The target is the ATP/maltotriose-dependent transcriptional regulator MalT from Treponema, possibly a single domain of it: MKHELNENAIDAIFTELKRLENMICDLLEIDESQDKFGLYLEKAASDFSLSEREFDVLKLIADGRSNNEISEQIEVSVSTVKKHIYNIFNKAGVNSRTQLLNLVFSLAEPRL

The starting design is a minibinder of 89 residues: PSPAQRKEIQRQLVELFLQAEDVRVQLRALAQRVKELRAEGEALIENGELTGESVGSLARKTAAVGRAVEALKRRKAAVARRIPEVEAQ

The site is mostly helical. It includes a hydrophobic stretch of the target from Ile10 to Leu28, the loop around Asp63 and Arg65, and a patch at Leu101 and Phe105. Every structure and change in binding here is computed, not measured. Each round makes swaps in the template, the best binder so far.

In the binder's first helix, Glu21 grazes the target's Leu101 and nearby loop; in its second, Leu58 rests on the target's Ile13. Can Glu21Asp+Leu58Lys out-bind the template?

Prediction: no, it ties. Asp21 settles against Leu101, and Lys58 still meets Ile13, probably through its hydrocarbon stem.

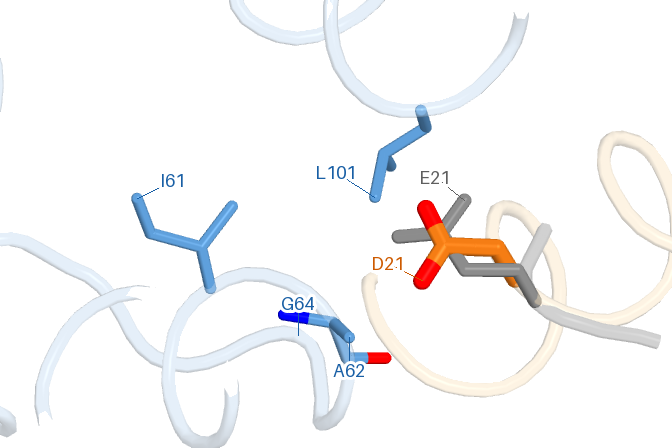
Glu21Asp beside the target's Ile61, Ala62, Gly64 and Leu101, with the old side chain gray, the new one orange and the target's residues blue. The close-ups each come from a single predicted structure, whose polar contacts are dashed; the text goes by what most predictions agree on, which may be fewer bonds.

Leu30 in the first helix and Glu70 in the second only brush the target's Ile24 and Met23, respectively. Is Leu30Phe+Glu70Ala a downgrade?

Prediction: no, essentially a lateral move. Phe30 stays peripheral and Ala70 has no lasting contact, so little seems at stake.

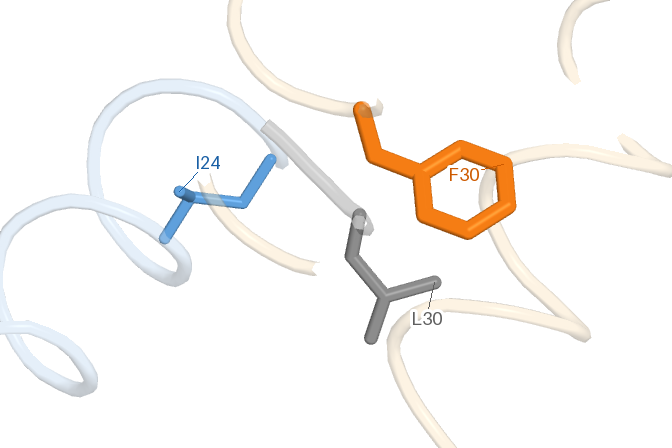
Leu30Phe near the target's Ile24.

The first helix's Arg38 lies on the target's Phe14 and forms a salt bridge with its Glu21; the second helix's Glu87 pairs with the target's Lys36. Does binding get worse or better with Arg38Ile+Glu87Gln?

Prediction: most likely neither. Both bridges vanish, while Ile38 finds the target's Leu17. Exposed charge pairs often contribute little, since water competes for them.

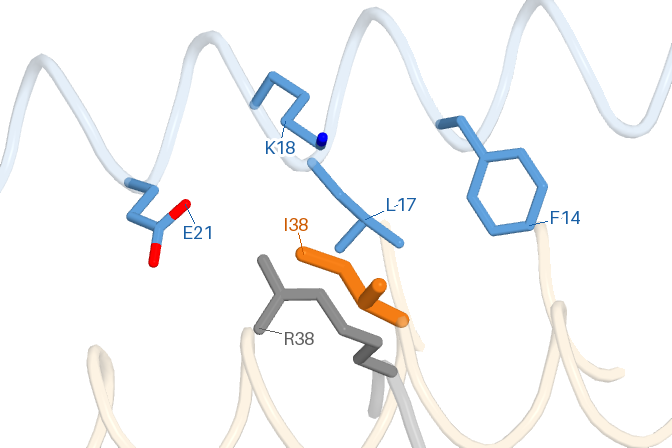
Arg38Ile with the target's Phe14, Leu17, Lys18 and Glu21.

In the first helix, Leu18 touches the target's Leu101, while Arg28 lies against its Leu28 and Arg65 and hydrogen-bonds to its Asp63 backbone. Does Leu18His+Arg28Glu make a weaker binder?

Prediction: no, binding is unchanged. His18 makes only glancing contact and Glu28 keeps just Leu28. New contacts elsewhere, with the target's Phe37, Tyr40 and Ala62, may compensate.

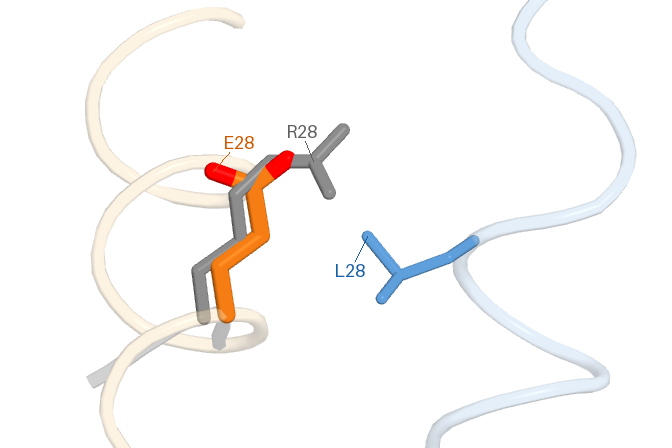
Arg28Glu beside the target's Leu28, with the old binder laid onto the new pose.

The first helix's Val14 meets the target's Phe105, and its Glu21 skims the target's loop and Leu101. Would Val14Phe+Glu21Met help or hurt?

Prediction: help, and this becomes the template. Phe14 spans the target's Leu101, Asn102 and Phe105, while Met21 fits against Asp63, Gly64 and Leu101. Broader nonpolar coverage and removing an acid near Asp63 are plausible reasons, though neither swap is tested alone.

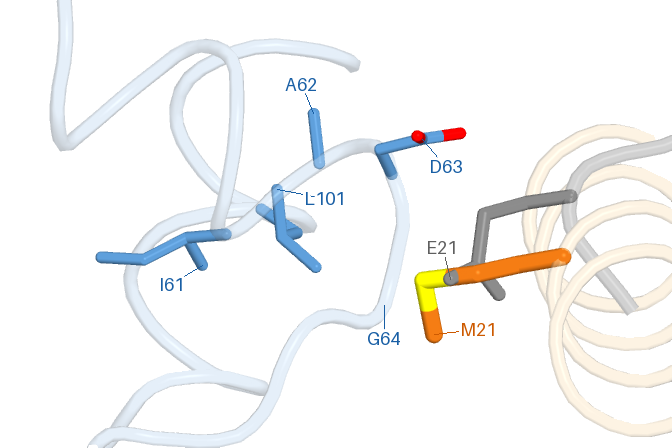
Glu21Met with the target's Ile61, Ala62, Asp63, Gly64 and Leu101.

Early in the first helix, Ala4 has no regular partner, while Gln10 touches the target's Phe105 and Ser106, hydrogen-bonding to the Phe105 backbone. After Ala4Glu+Gln10Arg, does binding go down?

Prediction: no, it stays level. Glu4 remains free, and Arg10 keeps the packing without the hydrogen bond, which therefore looks dispensable.

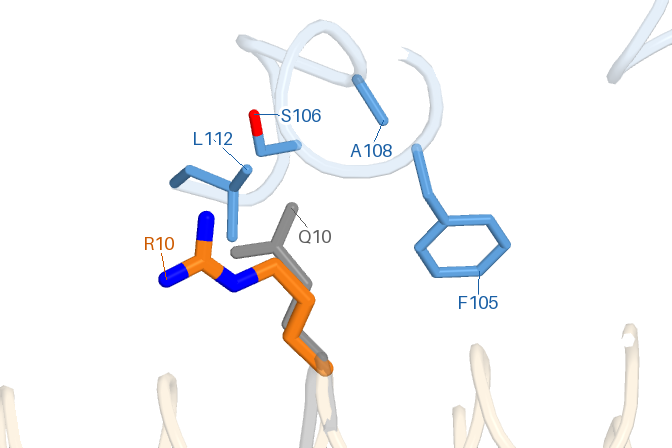
Gln10Arg with the target's Phe105, Ser106, Ala108 and Leu112.

The first helix's Leu37 sits on the target's Leu17, and Leu50, in the binder's loop, on the target's Glu7 and Ile10. Can Leu37Met+Leu50Tyr beat the template?

Prediction: no, another tie. Met37 keeps Leu17; Tyr50 adds the target's His3 and Asn6 and a hydrogen bond to Glu7. The contacts do not explain why this gains nothing.

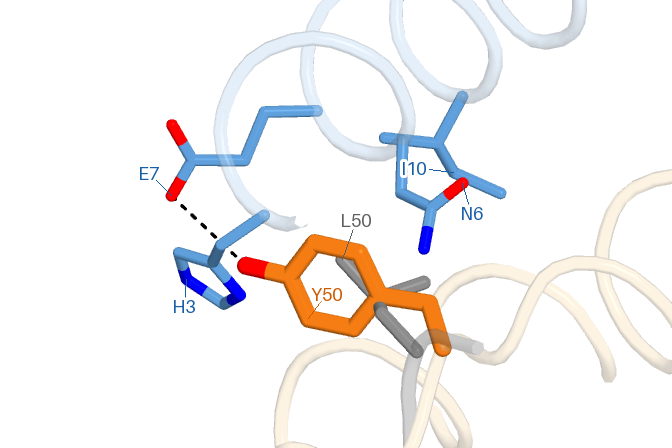
Leu50Tyr with the target's His3, Asn6, Glu7 and Ile10.

The first helix's Arg24 touches the target's Leu28 and Gln34, bonds to its Ala62 backbone and pairs with its Asp63. The binder's Leu58 still lies on the target's Ile13. Should Arg24Met+Leu58Glu count as a downgrade?

Prediction: no, a sideways step. Met24 retains only Leu28, and Glu58 stays on Ile13. The binder's Arg28 also loses a bridge to Asp63, but fresh contacts with the target's Glu29, Ser33 and Ala62 may offset the losses.

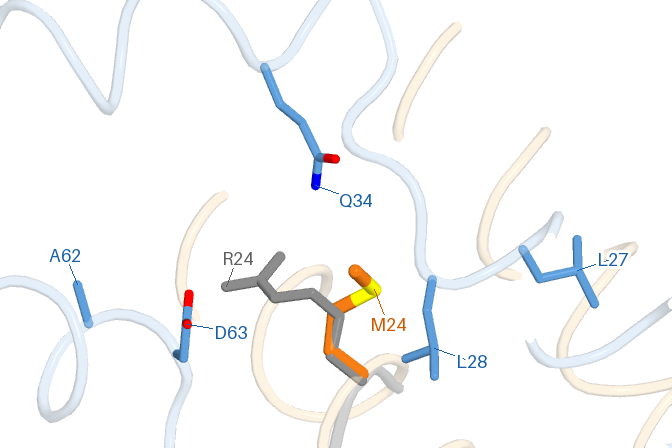
Arg24Met with the target's Leu27, Leu28, Gln34, Ala62 and Asp63.

In this template, the binder's Arg28 has a salt bridge to the target's Asp63 besides its earlier contacts. The second helix's Ala59 touches the target's Ile13. Is binding worse or better with Arg28Glu+Ala59Val?

Prediction: most likely far worse. Glu28 pairs with the target's Arg65 but gives up Asp63; Val59 stays on Ile13, while the binder's Val55 leaves the target's Ala9. Arg28Glu was tolerated earlier, when there was no such bridge to lose, so that loss, crowding by valine, or both could be responsible.

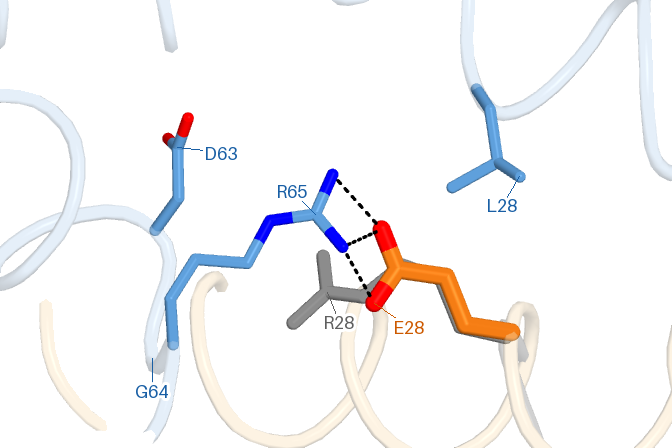
Arg28Glu with the target's Leu28, Asp63, Gly64 and Arg65.

Along the second helix, Leu58 contacts the target's Ile13, and Lys73 its Met23 and Leu27. Does Leu58Trp+Lys73Val weaken the binder?

Prediction: no, binding holds steady. Trp58 spreads over the target's Ile10, Ile13, Phe14 and Leu17, while Val73 keeps only Leu27. The binder's Ile45 and Val55 lose contacts, so the large ring may simply displace its neighbours.

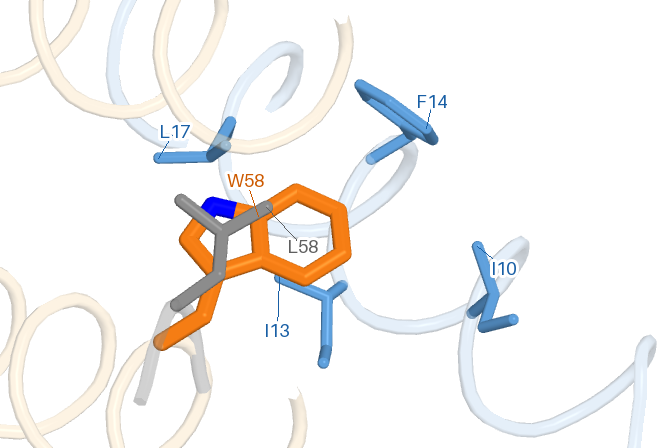
Leu58Trp with the target's Ile10, Ile13, Phe14 and Leu17.

The binder's Leu50 rests on the target's Glu7 and Ile10, and its Glu70 hardly reaches the target's Met23. Would Leu50Thr+Glu70Gln help or hurt?

Prediction: neither, really. Thr50 trades packing for a backbone hydrogen bond to the target's Asn6, and Gln70 stays marginal. The binder's Leu58 now covers Ile10, perhaps filling the gap.

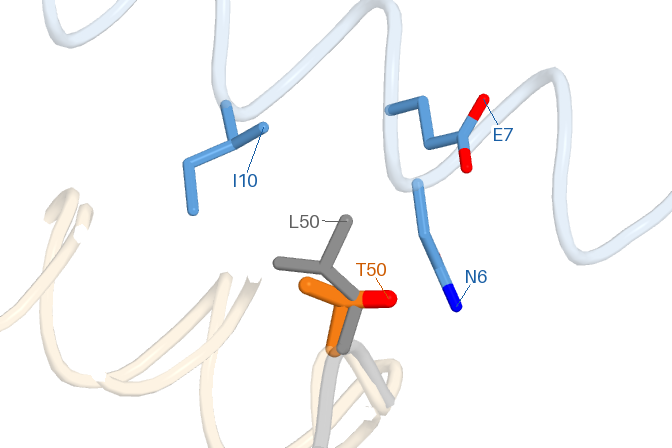
Leu50Thr with the target's Asn6, Glu7 and Ile10.

The first helix's Leu13 leans on the target's Phe105, and the second helix's Glu87 pairs with the target's Lys36. Does binding drop after Leu13Ile+Glu87Leu?

Prediction: no, it rises, giving a new template. Ile13 touches the target's Tyr40 as well as Phe105, Leu87 lies along Lys36, and the binder's Ala20 reaches the target's Phe37. Extra hydrophobic packing probably helps, though the credit cannot be divided.

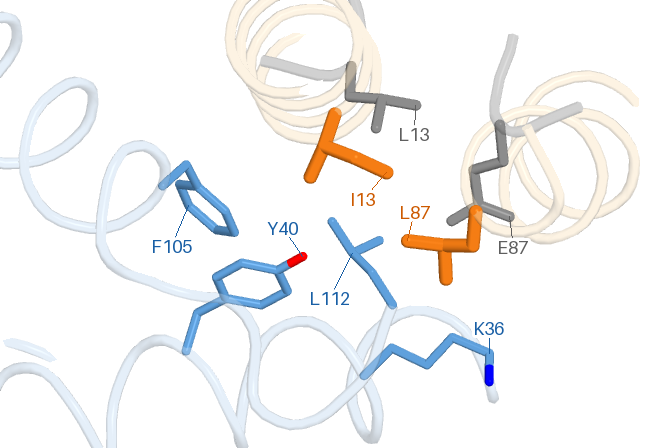
Leu13Ile+Glu87Leu with the target's Lys36, Tyr40, Phe105 and Leu112.

The binder's Gln10 now touches the target's Ser106 and bonds to its backbone, while Arg38 still meets the target's Phe14 and Glu21. Can Gln10Trp+Arg38Glu out-bind the template?

Prediction: no, it falls short. Trp10 moves onto the target's Phe105, Glu109 and Pro110, and the newly gained Tyr40 and Phe37 contacts disappear. Glu38 reaches the target's Leu17 but sits near its Glu21. Since isoleucine was tolerated at 38, repulsion or tryptophan's bulk seems likelier than the lost bridge.

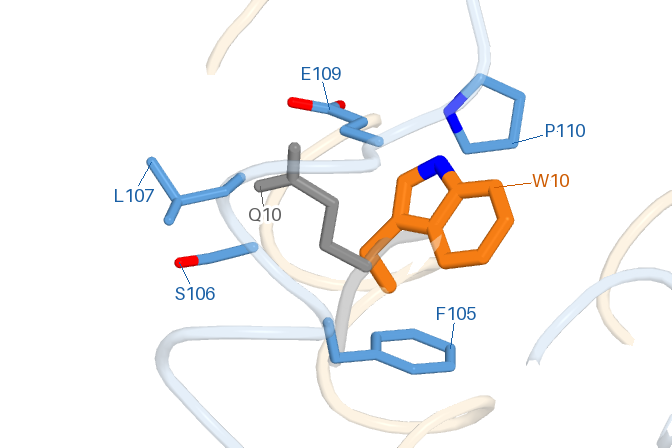
Gln10Trp with the target's Phe105, Ser106, Leu107, Glu109 and Pro110.

The first helix's Val25 touches the target's Gly64; the second helix's Val69 touches the target's Met23 and Ile24. Is Val25Gln+Val69Met a step down?

Prediction: no, essentially a lateral move. Gln25 hydrogen-bonds to the Gly64 backbone and Met69 extends to the target's Leu27. The binder's Ala31 loses Ile24, possibly cancelling these gains.

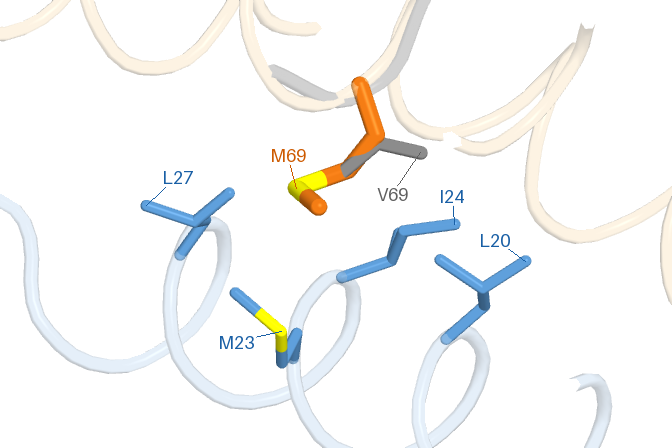
Val69Met with the target's Leu20, Met23, Ile24 and Leu27.

The binder's Arg28 holds the target's Asp63 by salt bridge and backbone hydrogen bond, while its Leu50 sits on the target's Ile10. Does Arg28Ile+Leu50Ala make binding worse or better?

Prediction: most likely much worse. Ile28 touches the target's Leu28 and Arg65, but both it and the binder's Met21 lose Asp63. Ala50 exchanges packing for a backbone bond to the target's Asn6, as the tolerated threonine did, so suspicion falls mainly on losing Arg28.

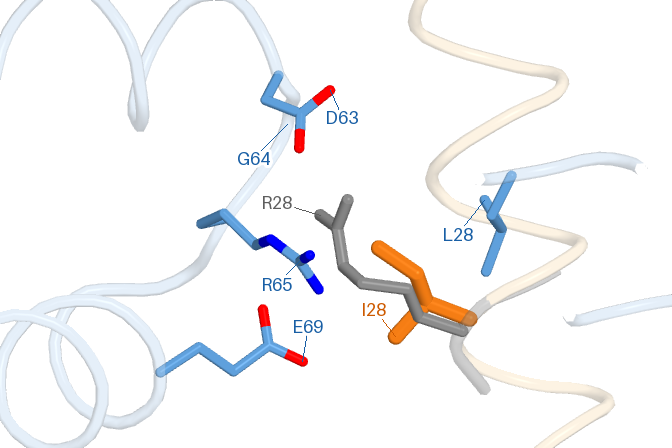
Arg28Ile with the target's Leu28, Asp63, Gly64, Arg65 and Glu69.

The binder's Phe14 covers the target's Leu101, Asn102 and Phe105, and its Leu30 grazes the target's Ile24. Does Phe14Leu+Leu30Phe make a weaker binder?

Prediction: no, binding is unchanged. Phe30 is again peripheral. Leu14 lets go of Leu101, which the binder's Met21 picks up, suggesting that an aromatic ring is optional at 14.

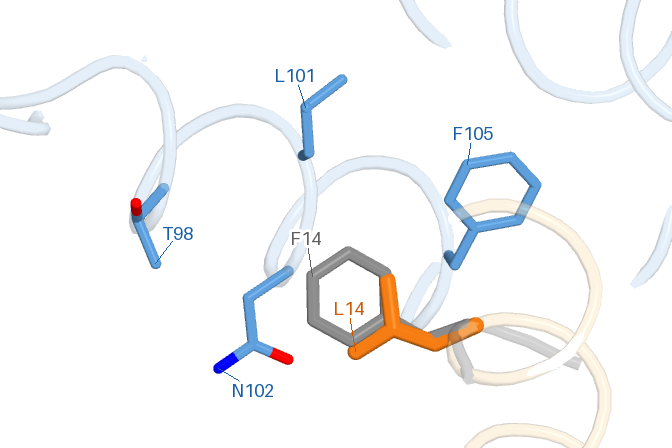
Phe14Leu with the target's Thr98, Leu101, Asn102 and Phe105.

The best design carries Leu13Ile+Val14Phe+Glu21Met+Glu87Leu and is predicted to bind far better than the start, with a confidently modelled interface: PSPAQRKEIQRQIFELFLQAMDVRVQLRALAQRVKELRAEGEALIENGELTGESVGSLARKTAAVGRAVEALKRRKAAVARRIPEVLAQ

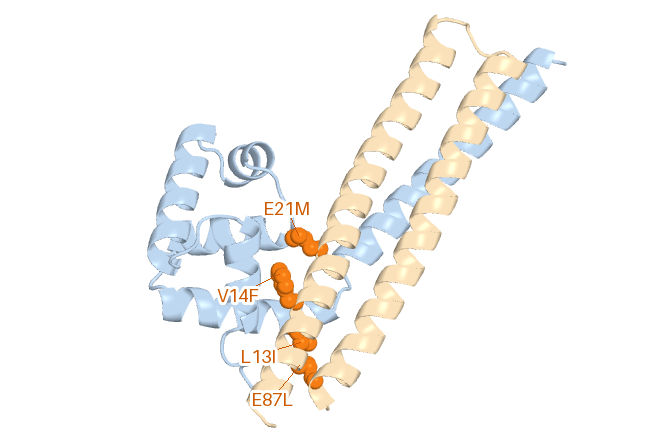
The final complex, with the target pale blue, the binder pale orange and the changed side chains as orange spheres.

What does this target want? The predictions favor nonpolar side chains at binder positions 13, 14 and 17 around the target's Tyr40, Leu101 and Phe105, methionine at 21 against its loop, and leucine at 87 along its Lys36. Binder positions 27, 34, 37, 45, 65 and 69 supply hydrophobic cover for the target's Ile10 to Leu28 stretch, while 30, 50, 58 and 70 tolerate variety.

Among charges, the predictions favor keeping the binder's Arg28 where it bridges to the target's Asp63; the bridges from 24, 38 and 87 look more expendable. They argue against replacing that arginine and, more tentatively because the swaps came in pairs, against an acid at 38, tryptophan at 10 or valine at 59.